# Editing a minibinder against a Vibrionaceae fimbrial protein

The target is a fimbrial protein from Vibrionaceae.

Target sequence: MFNFKKSSLVSVLLMGMAASAGANAASNATVLWSGIVPTTSPSDALIITGQSGDTTALNGTITPSSDGVFESDTILLEAHVNDGDAATPVVGELTDANWTLTAASVTFDGIANPSQAVEVDVNGEKVAVGGVVSNAKTFSAKVKQTAVLPEAEVGGATVQASITVMADLV

Starting binder: SIFFLFAFLSVPSNASDEELRKLALEAFEKAKEEIKKNGLEKNFIYVAENMQKIVEQAKSKLPINLMLEPTKSFVELILEKIAQQ

Co-folded model of the target and the binder:
């Protein structure tokens, strides 16, 4: 587990994204487990939030086995209408979106293990990077590492996982 | 630009933070060029811009190696989309 001050980093990134978000961009988010940099970038039409419209709750945790096998907790993302605009977002009603998983990673002490098998489950189903979840109000994600890895390579390591998603109105 | 993206996937995590940050930022610029050139969905440009801002704004607060593998994952997606055309 990191001993850095993660909360201050999150605050800086979220403020920067809100101030500079583009007018017609799809909304997107980056979620980190055992890490640190949840961000959202609202569009004029759509805001991605965590649970219950919370824009600050995009972190999760991982407790890996000594062989590197793990299943993260689940992070719930929600799609909301933007009742404001990208520069001054106002979280509106929950709405259907088409979601795309645009990146996923797992590292042990900052290194992607060459033998790892990373899976992302979204809404109870496995989704590959590039995969689309259509017509959903929520994106409930967890990251898994399912391969038994050499303890010499991953035992005692700090594990980090991340995904990046984008969402567009249906 | 596409050659830079393939080379970027092989960048080791043990390079200096300054070098990794420079390479990641350049990878996002090249990815945006390839997205436009190949007519890929415009929303991929916005994802690249957002990830690029994370890398830029986190310089003093975030070890860049936390963004290296996410950047590689995004670049791999873009290269895959190009290959599917």
């Amino acid at each position: 587990m990191f001993n850095f001050k993660k909360s201050s980093l999150v605050s800086v990134l979220l403020m920067g994204m809100a101030a500079s978000a583009g007018a017609n961009a799809a909304s997107n988010a980056t979620v980190l487990w055992s890490g640190i940099v949840p961000t959202t970038s609202p569009s004029d039409a759509l805001i991605i939030t965590g649970q219950s419209g919370d824009t600050t709750a995009l972190n999760g945790t991982i407790t890996p086995s000594s062989d590197g096998v793990f299943e993260s907790d689940t992070i719930l993302l929600e799609a909301h209408v933007n009742d404001g605009d990208a520069a001054t977002p106002v979280v509106g009603e929950l709405t259907d979106a088409n979601w795309t998983l645009t990146a996923a990673s797992v590292t042990f002490d900052g290194i992607a293990n060459p033998s790892q098998a990373v899976e992302v489950d979204v809404n109870g189903e496995k989704v590959a990077v590039g995969g689309v979840v259509s017509n959903a109000k929520t994106f409930s994600a967890k990251v898994k590492q399912t391969a038994v890895l050499p303890e010499a390579e991953v035992g005692g390591a700090t594990v980090q996982a991340s995904i990046t998603v984008m969402a567009d109105l249906v | 630009s596409i050659f830079f993206l393939f080379a970027f996937l092989s960048v080791p995590s043990n390079a200096s933070d300054e070098e990794l940050r420079k390479l990641a930022l350049e990878a996002f610029e090249k990815a945006k060029e390839e997205i436009k050139k190949n007519g890929l969905e415009k929303n991929f440009i916005y994802v690249a811009e957002n990830m690029q801002k994370i890398v830029e704004q986190a310089k003093s607060k975030l070890p860049i190696n936390l963004m290296l593998e996410p950047t590689k994952s995004f670049v791999e997606l873009i290269l895959e989309k190009i290959a599917q055309q």

All structures and binding outcomes here are predictions drawn from modelled interfaces, not measurements.

## 1. K61→F

The first mutant replaces binder K61, a helix 4 lysine with no steady target contact, with phenylalanine. In silico, its affinity falls far below that of the starting design, which remains the running best. No reliable binding arrangement emerges, and the contacts do not explain why.

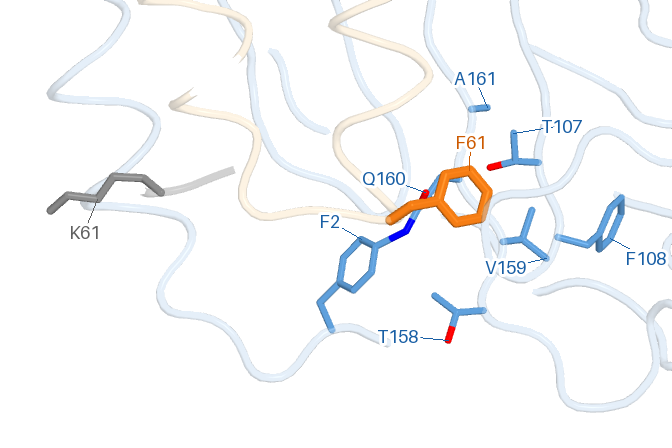
K61→F overlaid on the earlier pose, with the old side chain gray, the new one orange and target residues, including T107 and Q160, blue. These views use one predicted model apiece and draw its polar contacts as dashes; a bond that most other predictions lack is treated as absent in the text.

## 2. Y46→F

This edit removes the hydroxyl from binder Y46, which lies in helix 3 against target N24 and A25. With Y46→F in place, the binder is predicted to underperform the running best. Its placement becomes uncertain, suggesting that the hydroxyl suits this partly polar target loop.

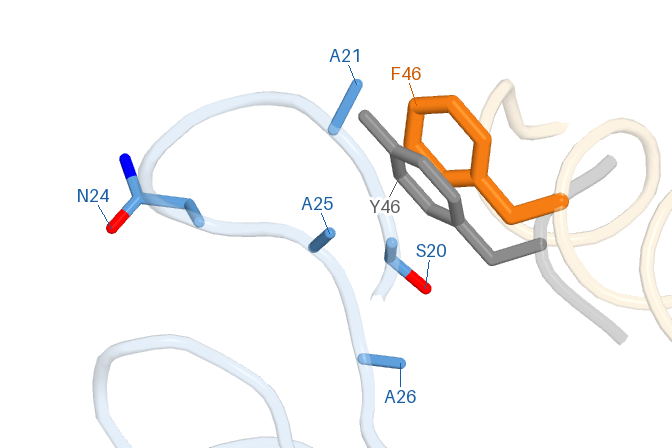
Y46→F beside target N24, A25 and A26.

## 3. L66→Q

Binder L66, in helix 4 against target Q160, becomes polar glutamine. The modelling suggests that L66→Q is highly unfavorable to binding. The mutant has no dependable docked position, perhaps because this site needs nonpolar packing.

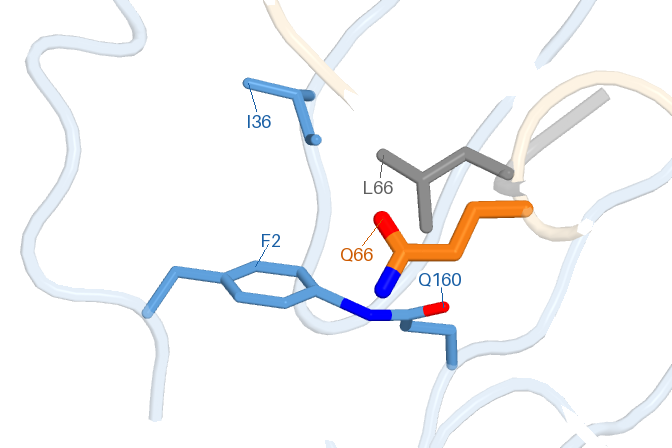
L66→Q overlaid on the earlier pose near target I36 and Q160.

## 4. L20→K

Binder L20, in helix 2 without a stable target contact, becomes lysine. Computed affinity improves over the running best, and the edit is carried forward. K20 makes no stable contact either, so any benefit is presumably indirect.

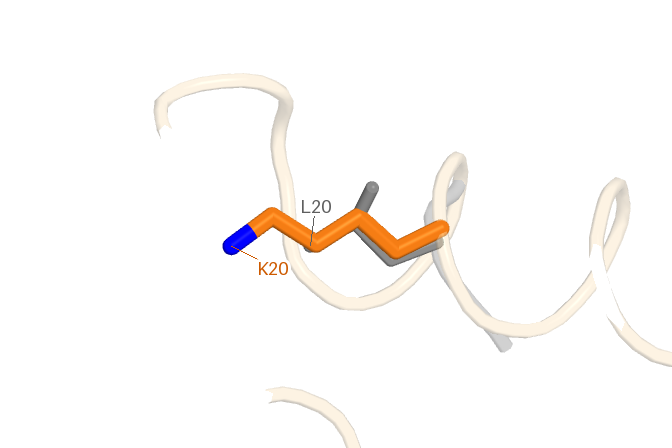
L20→K, with no target residue close enough to show.

## 5. E69→V

Binder E69, in helix 4 against target T107 and A112, becomes valine. With this edit, the binder is expected to fall far short of the running best. Its new contacts cannot be assigned reliably. Valine may lack the necessary reach or polarity, and its branching suits helices less well.

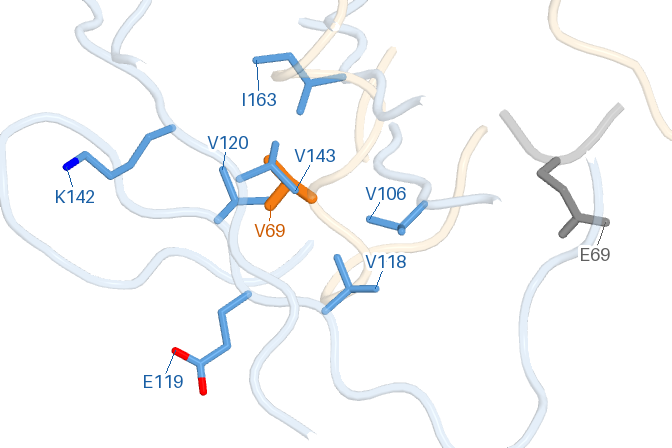
E69→V overlaid on the earlier pose, with target V106, V118 and E119.

## 6. P63→Q

Binder P63, in helix 4 with no consistent target partner, becomes glutamine. Placed in the running best, P63→Q is predicted to be strongly unfavorable. No convincing complex forms. The contacts offer no explanation, though this version of the binder may depend on proline's rigidity.

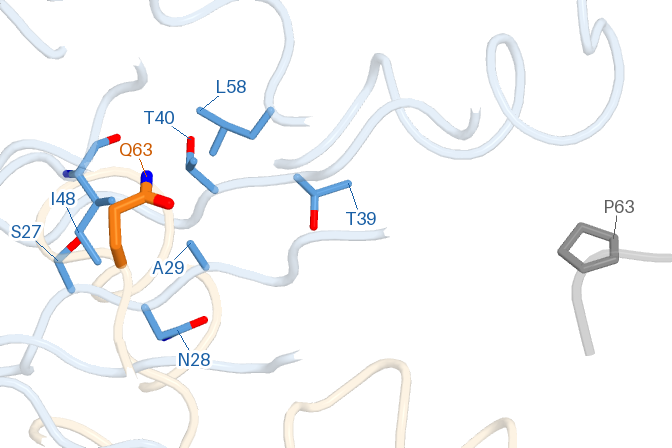
P63→Q overlaid on the earlier pose, with target N28, T39 and I48.

## 7. I54→Q

Binder I54, in helix 3, only grazes target L14 and T30 and is changed to glutamine. In silico, affinity declines sharply relative to the running best. The binding geometry becomes uncertain. Given such light initial contact, isoleucine may matter by supporting the binder's own fold.

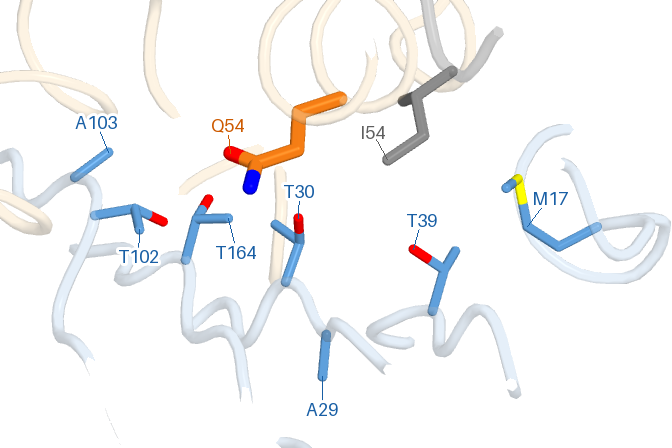
I54→Q overlaid on the earlier pose near target T30 and T39.

## 8. S73→Y

Tyrosine replaces binder S73, a helix 4 residue that rests on target A103 and hydrogen-bonds to the backbone of target A104. The mutant is predicted to trail the running best by a wide margin. It finds no well-defined pose, probably because a large ring cannot fit where serine approaches the target backbone so closely.

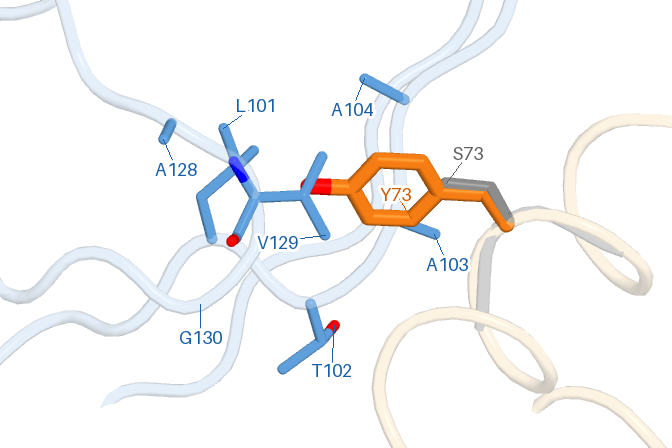
S73→Y overlaid on the earlier pose near target A103, A104 and V129.

## 9. P70→L

Binder P70, in helix 4 against target S105, becomes leucine. The modelling indicates that P70→L is highly favorable to binding, and it joins L20→K in the running best.

L70 spans target A103, A104, S105, S162 and I163. Binder P63 now meets target Q160, while binder N65 touches target G110 and hydrogen-bonds to its backbone. Leucine plausibly fills space across two target strands. It also restores the backbone NH that proline lacks, which may steady the helix.

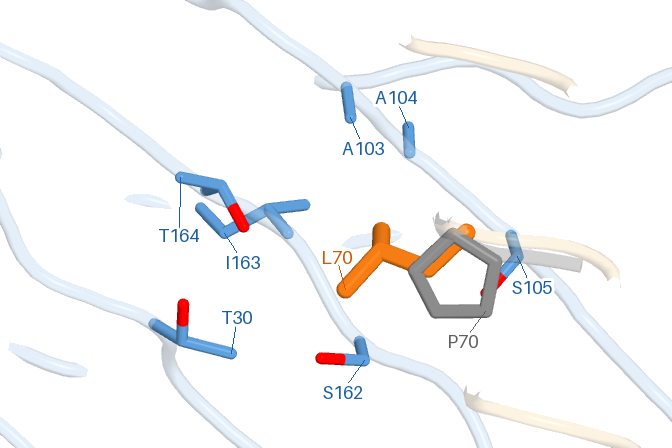
P70→L among target A103, A104, S105, S162 and I163.

## 10. F74→M

Binder F74, in helix 4, brushes target T102 and A103 and is changed to methionine. Computed affinity drops steeply from the running best.

M74 keeps those faint contacts, but the binder shifts. Its L70 gains target T164, while its N43 loses a hydrogen bond to the target A26 backbone. Binder F44 and L66 lose target T102 and V106, respectively. The ring may therefore help position other interface residues.

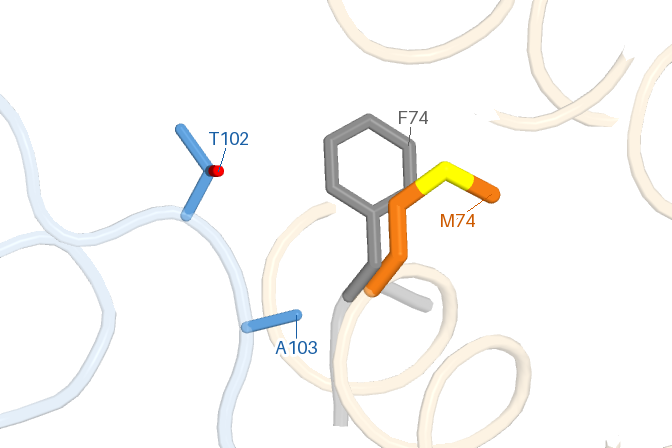
F74→M beside target T102 and A103.

## 11. V47→N

Binder V47, in helix 3 against target N28, T102 and M166, becomes asparagine. With V47→N in place, the binder is predicted to perform far below the running best. No trustworthy pose results. Burying a polar amide against the target's methionine is probably costly.

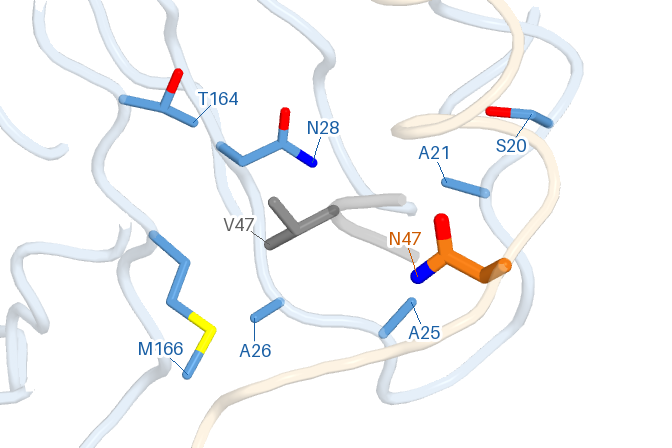
V47→N overlaid on the earlier pose near target N28 and M166.

## 12. N43→M

Methionine replaces binder N43 in helix 3, which touches target A26 and M166 and hydrogen-bonds to target D168 and the A26 backbone. In the model, this edit is very unfavorable to binding. The docking becomes unreliable, plausibly because methionine cannot supply the amide's hydrogen bonds.

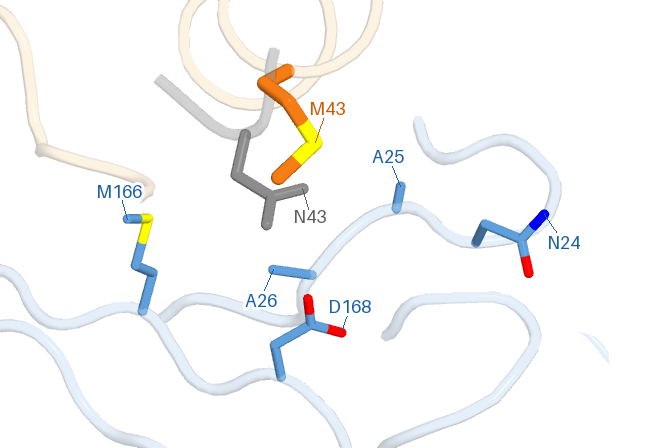
N43→M overlaid on the earlier pose near target A26, M166 and D168.

## 13. L66→F

Phenylalanine replaces binder L66, which now contacts target L32, S105 to T107 and Q160 to S162, with a backbone hydrogen bond to S105. In silico, affinity declines relative to the running best.

F66 keeps most partners but loses target V106 and that hydrogen bond, and binder N65 loses its bond to target G110. Together with L66→Q, this suggests that both leucine's shape and its nonpolar character matter.

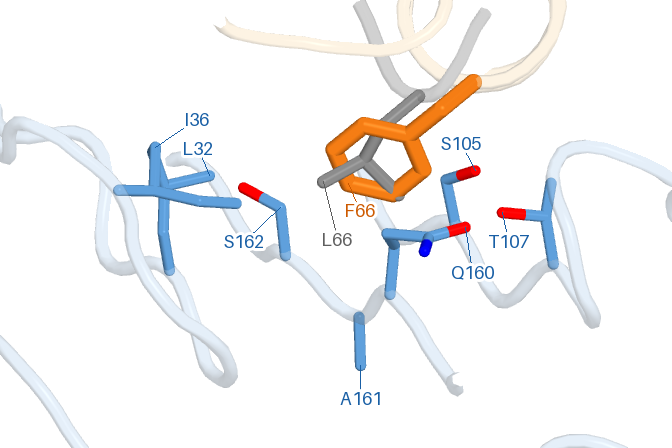
L66→F among target L32, S105, T107 and Q160.

## 14. F44→Y

This edit adds a hydroxyl to binder F44, in helix 3 against target T102 and M166. The mutant is predicted to roughly match the running best and is not kept. Y44 touches the same residues, so the shared ring probably does the work.

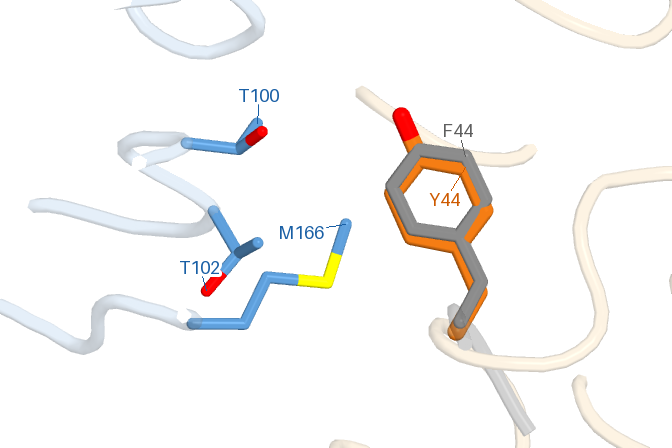
F44→Y beside target T100, T102 and M166.

## 15. N50→L

Binder N50, in helix 3 against target N28 and S41, becomes leucine. The edit seems largely inconsequential for modelled binding, and N50 stays.

L50 retains only target S41. As the binder shifts, its N43 loses the hydrogen bond to target A26, and its Y46 leaves target A25. The contacts do not explain why these losses are tolerated.

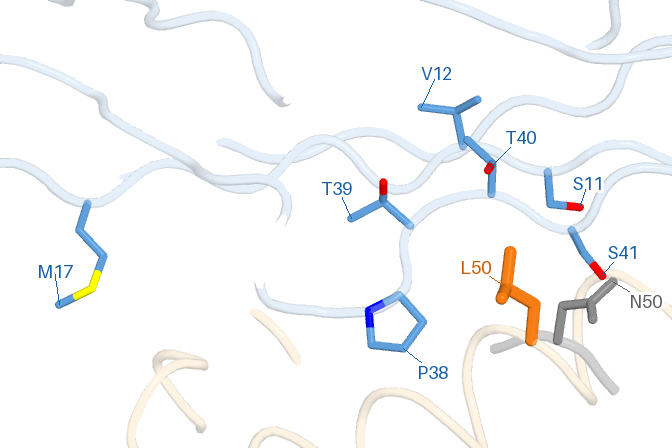
N50→L near target M17, T39 and S41.

## 16. E69→W

Binder E69, still against target T107 and A112, becomes tryptophan. Computed affinity falls far below the running best, and no clear bound arrangement emerges. Since both small and large hydrophobic replacements fare poorly, glutamate's polarity or flexibility may be what counts.

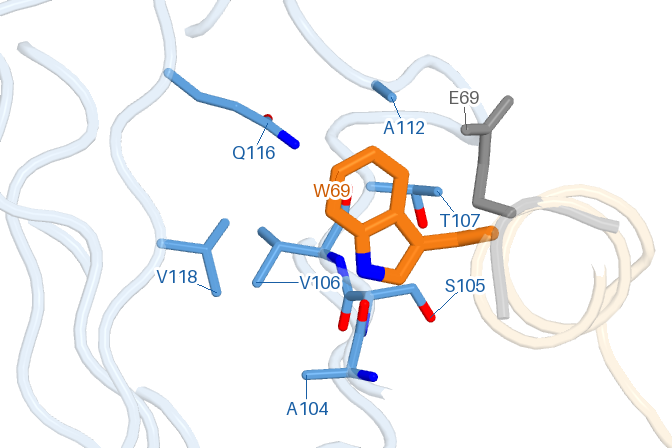
E69→W overlaid on the earlier pose near target T107 and A112.

## 17. P63→Q

Glutamine again replaces binder P63, which now touches target Q160 in a design containing L70. With P63→Q in place, the mutant is predicted to outbind the running best, and the edit is kept.

Q63 lies against target I36. The binder shifts, its L62 gaining target D109 and T158 while its L66 loses target V106. Only P70→L distinguishes this mutant from mutant 6, so leucine may anchor the helix well enough for a more flexible position 63 to become useful.

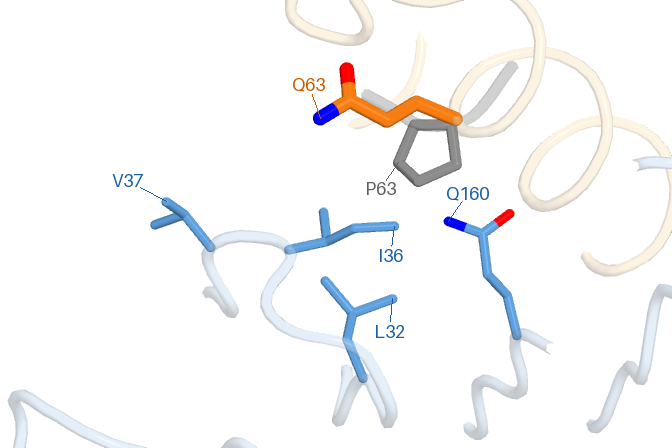
P63→Q near target L32, I36, V37 and Q160.

## What the predictions favor

The overall best design carries L20→K, P70→L and P63→Q, and its predicted binding is far better than the starting design's, with a confidently modelled interface.

Final binder: SIFFLFAFLSVPSNASDEEKRKLALEAFEKAKEEIKKNGLEKNFIYVAENMQKIVEQAKSKLQINLMLELTKSFVELILEKIAQQ

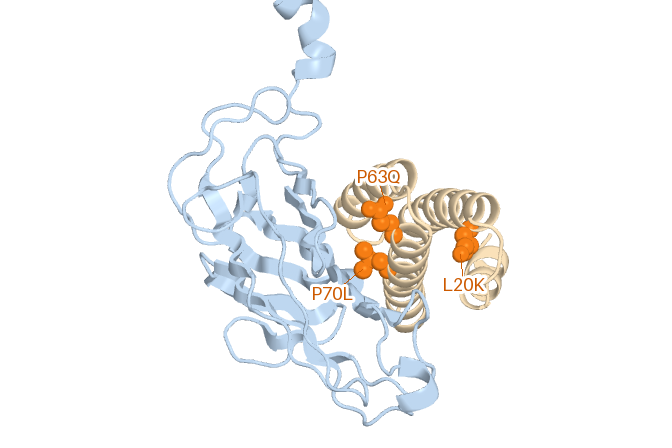
The final complex, with the target pale blue, the binder pale orange and the changed side chains as orange spheres.

The predictions favor two binder helices laid against the target's strands and neighboring loops. Helix 4 does best with leucines at 66 and 70, covering the surface around target S105 and S162. It also favors a small hydrogen-bonding serine at 73 and glutamate at 69. Binder L62, N65 and L77 add contacts, though no edit tests them.

On helix 3, the preferred residues are asparagine at 43, an aromatic at 44 and nonpolar valine at 47, all around target M166, along with tyrosine at 46. Position 50 accepts asparagine or leucine.

The models argue against polar amides at binder positions 47, 54 and 66, large rings at 66 and 73, and hydrophobic replacements at 43, 61 and 69. Residues with little or no target contact also matter, with K20 and F74 both preferred. Glutamine at 63 is favored only alongside L70, so an edit's predicted value depends on the design that receives it.